# Reading a minibinder's interface with 7,8-dihydroneopterin aldolase

The target, bacterial 7,8-dihydroneopterin aldolase: MLATIHLKQLRFHGRHGVLPEEAVLGQPWIIDLDLVVDIAHAAATDDLAHTVNYAEVYSLCRDIVTGERFDLIEALANRILSAVLSAHPRVLSATITVHKPHVPIPGDHAGIALTTTLARS

The starting minibinder, 63 residues long: GMTALEYIEYMVAKMKQSGAFGEKVRDYYESLDGYAKSDNSKAFSKKEMQEVKDILKLLKSQL

Co-folded model of the target and the binder:
């Protein structure tokens, strides 16, 4: 029994980006994470030990976005996905969307985002 | 290059061209203000913290 756990619109202040000003000031980042997990055992036993603790995934994401620094959103996305898969063996596949709402691009927009997936091989 | 204050003045000017100017300024202000008051702000040097305080004053004046 496969399920997707959705961590929706996680907001953190992070110092990511290629501009020196971004590295000094930081900016808000919004993270969506979708985790594919086999829930058959946890569903049958009603036991947290047999599923993914989404509070731990939240804290891992928070610590990376607020505490580490990358030039590229691709690198930030890969770092979070790699960390989630490493820390949570029950996650079969993880998809992240990294939103950067405050980009210095002229026009009326909500910023940019990158979506990517890392699967356990 | 561009100072942090000059960068924010540029970003505010771009936000003013948006139909959601107030929301964008508030969103950035609250994010930076919250970060500056957290334990994570210890990563700022003394010079950087002064720049952050000046920028927060600028952003607040737009609200």
């Amino acid at each position: 029994m496969l399920a997707t756990i959705h961590l929706k619109q996680l907001r953190f202040h992070g110092r990511h980006g290629v501009l020196p000003e971004e590295a000094v000031l930081g900016q808000p980042w919004i993270i969506d994470l979708d985790l594919v997990v086999d829930i058959a055992h946890a569903a049958a036993t009603d036991d947290l030990a047999h599923t993914v603790n989404y509070a731990e995934v939240y804290s891992l994401c928070r610590d990376i976005v607020t505490g580490e620094r990358f030039d590229l959103i691709e690198a930030l996305a890969n770092r979070i996905l790699s960390a989630v898969l490493s820390a949570h063996p029950r996650v079969l596949s993880a998809t992240i969307t990294v939103h950067k709402p405050h980009v210095p691009i002229p026009g009326d927009h909500a910023g940019i985002a990158l979506t990517t997936t890392l699967a356990r091989s | 290059g561009m100072t942090a204050l000059e960068y924010i003045e540029y970003m505010v000017a771009k936000m003013k061209q948006s139909g959601a100017f107030g929301e964008k300024v508030r969103d950035y202000y609250e994010s930076l203000d919250g970060y500056a008051k957290s334990d994570n702000s210890k990563a700022f040097s003394k010079k950087e913290m002064q720049e952050v305080k000046d920028i927060l004053k600028l952003l607040k004046s737009q609200l």

The site spans three neighboring surfaces of the target. A helical stretch carrying E21, V24 and L25 meets binder helices 1 and 4. Strands carrying R11, H13, Q27 and P28 lie against binder helix 2. A loop running from H102 to H109 meets binder helices 1 and 2.

All structures and binding outcomes here are computational estimates, and none has been measured. Each step makes one mutation in the template, meaning the best binder design so far.

## The target's helical stretch and long loop

The first step is I55→D, in binder helix 4, where the isoleucine rests against target L25. For predicted binding, is this variant an upgrade or a downgrade?

A downgrade, so I55 stays. The variant cannot be placed on the target with confidence, which leaves its contacts unknown. A likely reason for the loss is that charged aspartate is costly to bury beside a leucine.

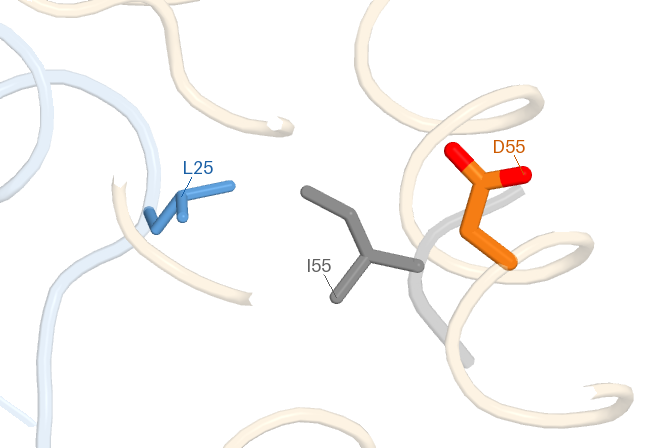
I55→D overlaid on the template's pose near target L25, with the old side chain gray, the new one orange and target residues blue. Each close-up shows one of several predicted models, with close polar atoms joined by dashes; the text counts only contacts that most of the models share.

In helix 1, K14→Y replaces a lysine that touches target P106. If we swap in this variant, is the binder expected to hold onto the target any differently?

Yes, it is expected to hold on better, and Y14 enters the template. The tyrosine lies along target P104, I105 and P106. Aromatic rings pair well with prolines, so the gain plausibly comes from covering more of this nonpolar stretch.

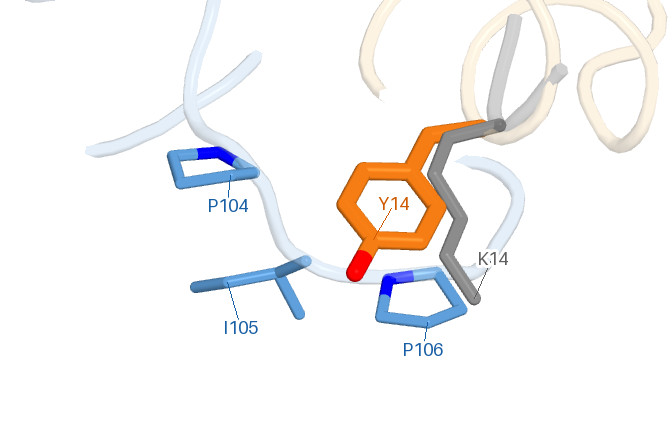
K14→Y beside target P104, I105 and P106.

Y7→H puts a smaller, more polar ring in helix 1, where the tyrosine meets target L19 and E21. Is predicted binding better afterward, or not?

It is predicted to be worse, and the template keeps Y7. The histidine touches target P20 and E21 and hydrogen-bonds to the latter, but leaves L19. Binder L32 gains contact with target L25, while binder M11 loses target H102, V103 and P104. The new bond apparently cannot repay the lost packing.

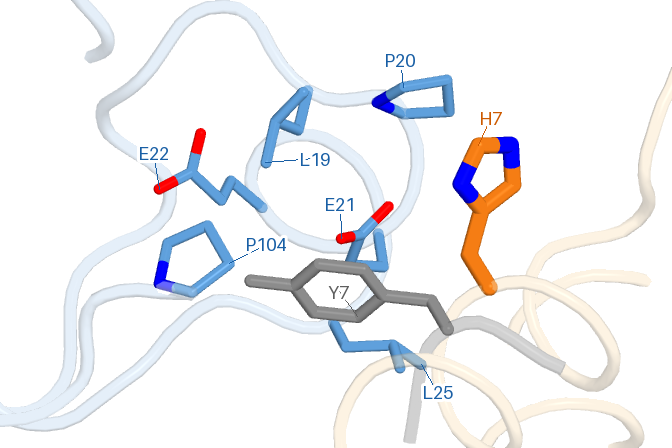
Y7→H among target L19, P20, E21, E22, L25 and P104.

## Around target H13 and R15

Y35→F removes the hydroxyl from a helix 2 tyrosine that sits against target H13 and R15 and hydrogen-bonds to R15. Compare the variant with the template: which is predicted to bind more tightly?

Neither, as they look about equivalent, and the template is unchanged. Phenylalanine touches both target residues without the hydrogen bond, suggesting that the ring supplies most of what this position contributes.

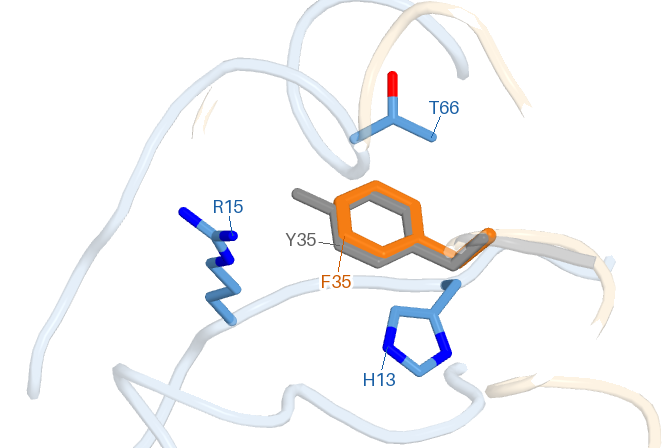
Y35→F with target H13, R15 and T66.

F44→L changes a binder loop residue that leans on target R15. Which better describes the modelled variant: a stronger binder than the template, or a weaker one?

A stronger one in the prediction, so L44 is carried forward. The leucine only grazes target V24. Elsewhere, binder Y7 and L32 gain contact with target L25, and binder Y35 loses its hydrogen bond to target R15. The leucine's own contact does not explain the gain, which may come from letting other side chains settle around L25.

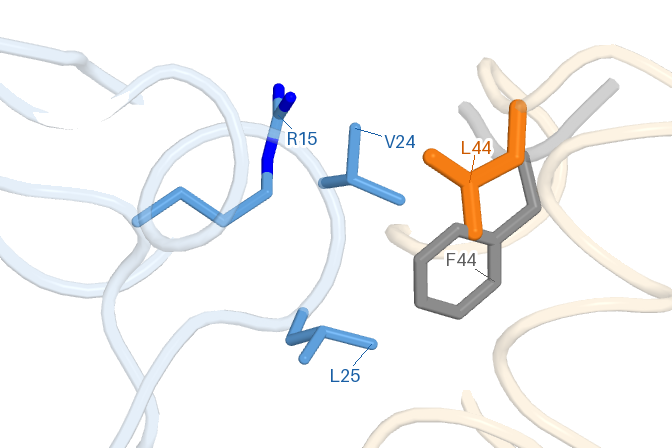
F44→L near target R15, V24 and L25.

L32→S puts a small polar residue in helix 2, where the leucine spans target H13 and L25. Does the prediction make this an upgrade or a downgrade?

A large downgrade, and L32 stays. No reliable bound arrangement emerges. Serine is probably too short and too polar to fill the space between the target's strand and helix.

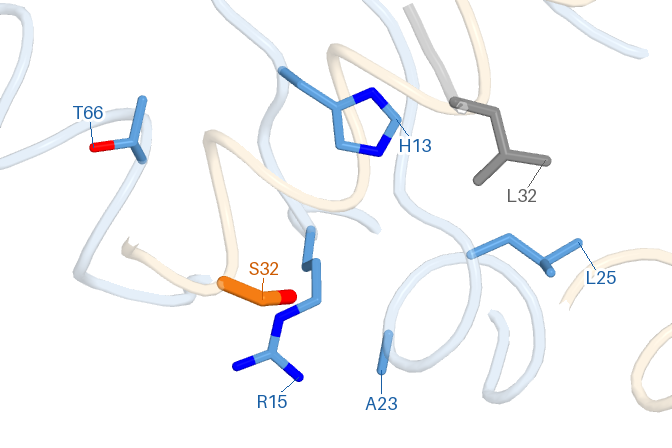
L32→S overlaid on the template's pose, with target H13, R15, A23, L25 and T66.

## The target's strands and H102

S31→K lengthens a helix 2 residue that touches target P28 and hydrogen-bonds to target H13 through both backbone and side chain. With lysine swapped in, does the modelled binder hold on any differently?

Yes, it is predicted to lose much of its hold, so S31 remains. The variant's placement is uncertain. Serine seems to let the helix approach the strand closely, and a long, charged side chain would likely obstruct that approach.

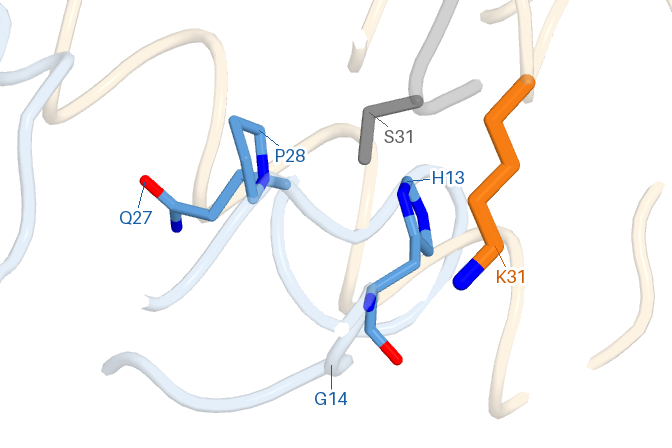
S31→K overlaid on the template's pose, with target H13, G14, Q27 and P28.

M15→H replaces a helix 1 methionine that lies against target H102. Is computed binding better after this mutation, or not?

It comes out worse, and M15 is kept. The histidine hydrogen-bonds to target H102, and binder Y7 picks up target P104. However, binder Q17 parts from target P106, and binder K24 from target H102. Flexible, nonpolar methionine may fit this spot with less disturbance than a rigid polar ring.

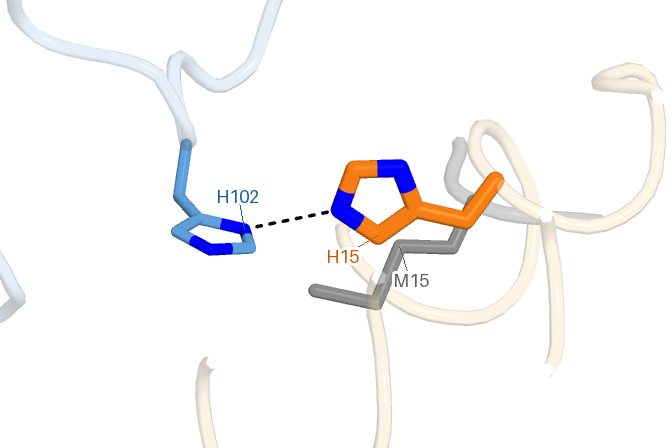
M15→H beside target H102.

S31→F puts an aromatic ring in place of the serine that bonds to target H13 and touches P28. Between variant and template, which is expected to bind more tightly?

The template, by a wide margin, and it stays as it is. The variant has no dependable docked position. Phenylalanine is uncharged, so lysine's charge alone cannot account for both results at this position. Bulk is a more likely common cause.

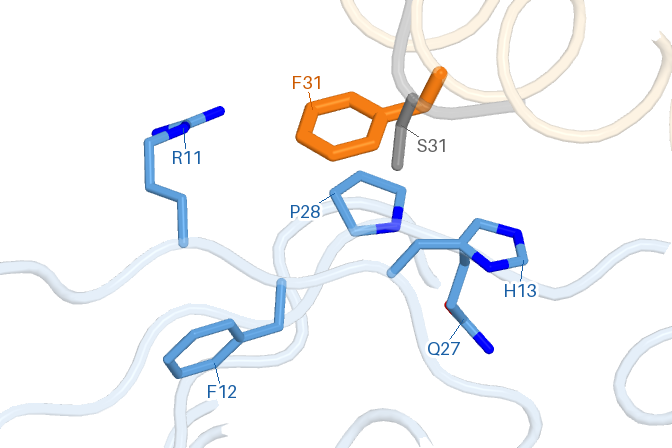
S31→F with target R11, F12, H13, Q27 and P28.

S31→L offers a helix-friendly aliphatic side chain at the same spot, next to target H13 and P28. Is this variant predicted to be a stronger binder than the template, or a weaker one?

A far weaker one, again with no trustworthy placement, and the serine is retained. All three replacements are larger than serine and lack its hydroxyl. Crowding and lost hydrogen bonding could each be responsible, and these variants do not separate the two.

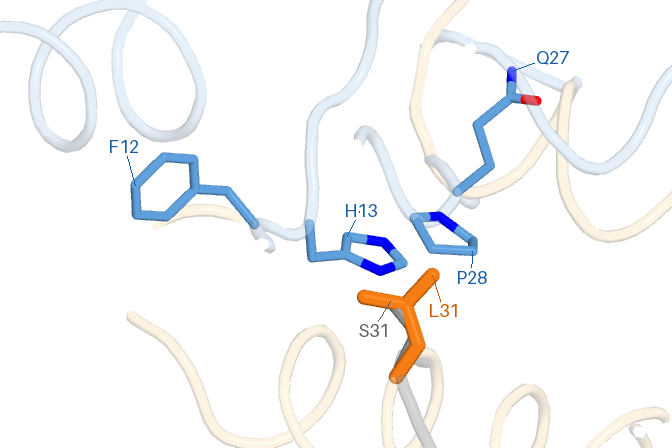
S31→L overlaid on the template's pose, with target F12, H13, Q27 and P28.

K24→Y changes a helix 2 lysine that runs along target H102 and hydrogen-bonds to the backbone of target H109. For modelled binding, is that an upgrade or a downgrade?

A large downgrade, so K24 stays. Tyrosine still touches H102 but makes no bond to H109. Binder Y7, M15 and Q17 also lose their contacts with target L25, H102 and P106, respectively. Lysine's flexible reach and terminal amine probably secure the loop in a way the stiff ring cannot.

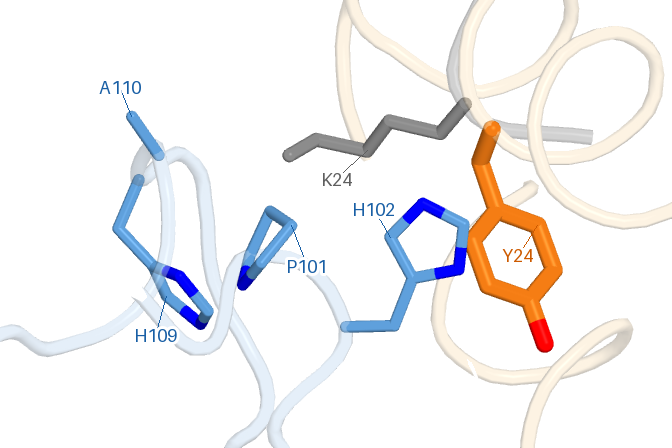
K24→Y near target P101, H102, H109 and A110.

M11→R brings a charge into helix 1, where methionine nestles against target H102, V103 and P104. If we swap it in, does the predicted hold change?

Yes, it loosens, and the template keeps M11. The arginine hydrogen-bonds to the backbone of target H102 and touches H102 and P104, but not V103. Binder Y14 gains a bond to the backbone of target I105, while binder M15, Q17 and K24 lose packing against the loop. A snug nonpolar fit appears to matter more here than added hydrogen bonds.

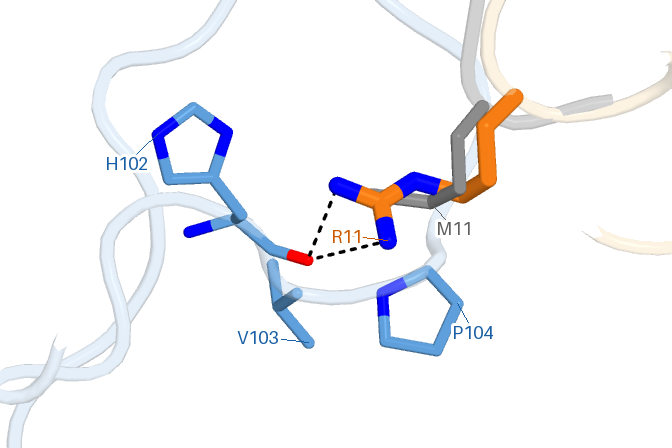
Binder M11→R against target H102, V103 and P104.

## The contact faces of binder helices 1 and 2

Y35→F now goes into a template containing L44, where the tyrosine touches target H13 and R15 without a hydrogen bond. Which is computed to bind more tightly, the variant or the template?

The variant, and F35 joins the template. Its ring touches the same two target residues, so the contacts alone show no cause. Possibly, removing the hydroxyl helps once it no longer bonds to R15. The same mutation made little difference before F44→L, which shows how a result can depend on the surrounding design.

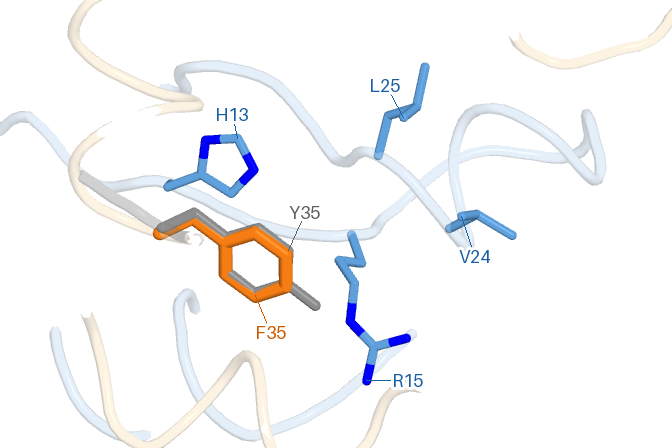
Y35→F with target H13, R15, V24 and L25.

M11→Q puts a polar side chain of similar length in place of the methionine touching target H102, V103 and P104. Is binding expected to be better, or not?

It is expected to be worse, so M11 remains. Glutamine hydrogen-bonds to the backbone of target H102 but packs only against P104. As with arginine, a polar bond seems a poor trade for methionine's broader nonpolar contact, even without a charge.

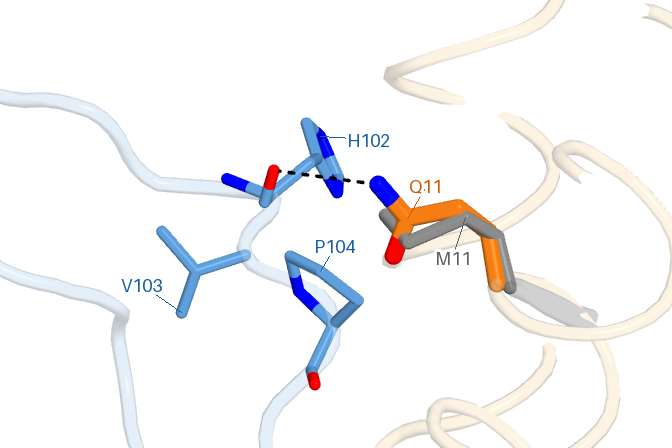
M11→Q against target H102, V103 and P104.

## Beside target L25 and P104

A4→D changes a helix 1 alanine that sits against target L25. For predicted binding, is the variant an upgrade or a downgrade?

A downgrade, and A4 is kept. Aspartate still touches L25, so the likely problem is the chemistry of the contact. A carboxylate beside leucine gives up some surrounding water and gains no polar partner.

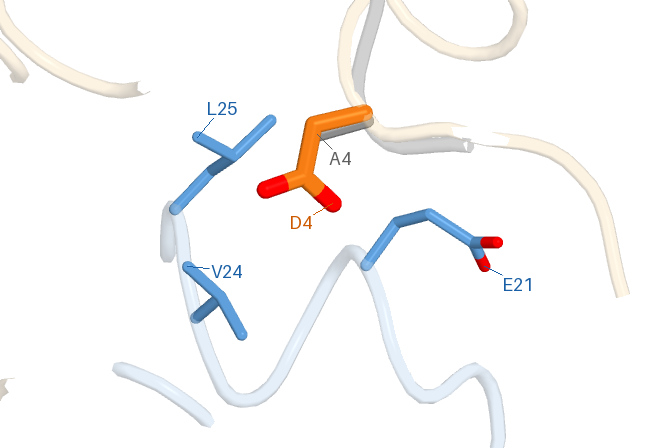
A4→D near target E21, V24 and L25.

Y10→M replaces a helix 1 ring that rests on target P104. With methionine swapped in, is the binder predicted to hold on any differently?

Yes, it is predicted to hold on better, and M10 is carried forward. The methionine only brushes P104, so its contacts do not explain the improvement. Although a tyrosine near proline is favored at binder position 14, that preference does not extend to position 10.

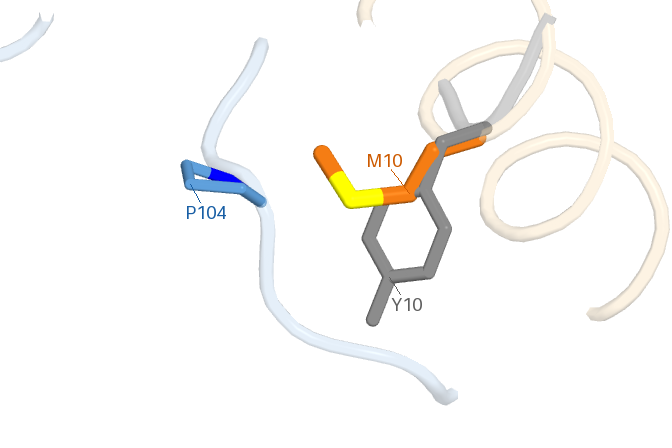
Y10→M beside target P104.

I55→V trims one carbon from the helix 4 isoleucine that contacts target L25. Is modelled binding better after this step, or not?

Better, yes, and V55 enters the template. Valine keeps the contact with L25. Taken with the aspartate result, this suggests that the position suits a nonpolar side chain and that the smaller one may fit more comfortably.

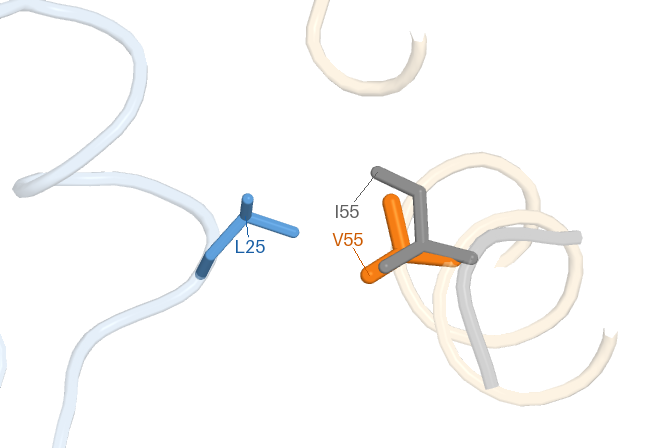
I55→V beside target L25.

## The whole interface

The best design carries Y10→M/K14→Y/Y35→F/F44→L/I55→V. It is predicted to bind far better than the starting design, and its interface is modelled with confidence.

Its sequence: GMTALEYIEMMVAYMKQSGAFGEKVRDYYESLDGFAKSDNSKALSKKEMQEVKDVLKLLKSQL

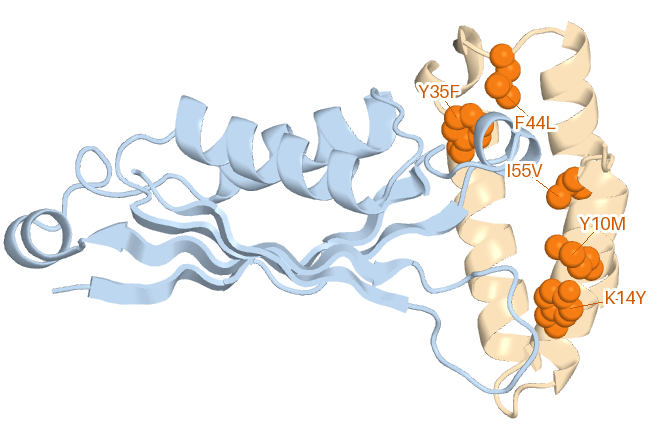
The final complex, with the target pale blue, the binder pale orange and the side chains that differ from the start as orange spheres.

Along the target's H102–H109 loop, the predictions favor broad packing, with methionines at binder positions 11 and 15 and a tyrosine at 14 lying across the prolines. They also favor lysine at 24, which reaches the loop's backbone, and methionine over tyrosine at 10.

At the target's strands, they favor a small hydrogen-bonding serine at binder position 31, with leucine at 32 bridging to target L25. Binder D27 forms a salt bridge with target R11, and binder Y28 bonds to the backbone of target G26, but no step tests either.

Around target L25, the predictions favor nonpolar side chains, including alanine at binder position 4 and valine at 55, with tyrosine nearby at 7. Near target R15, which binder L44 touches in the final model, they favor that leucine and, once it is present, phenylalanine at 35.

The changes most worth avoiding, according to the predictions, are a larger residue at binder position 31, serine at 32 and tyrosine at 24. They also disfavor aspartate beside target L25, and polar replacements at binder positions 7, 11 and 15 that gain a hydrogen bond at the expense of packing.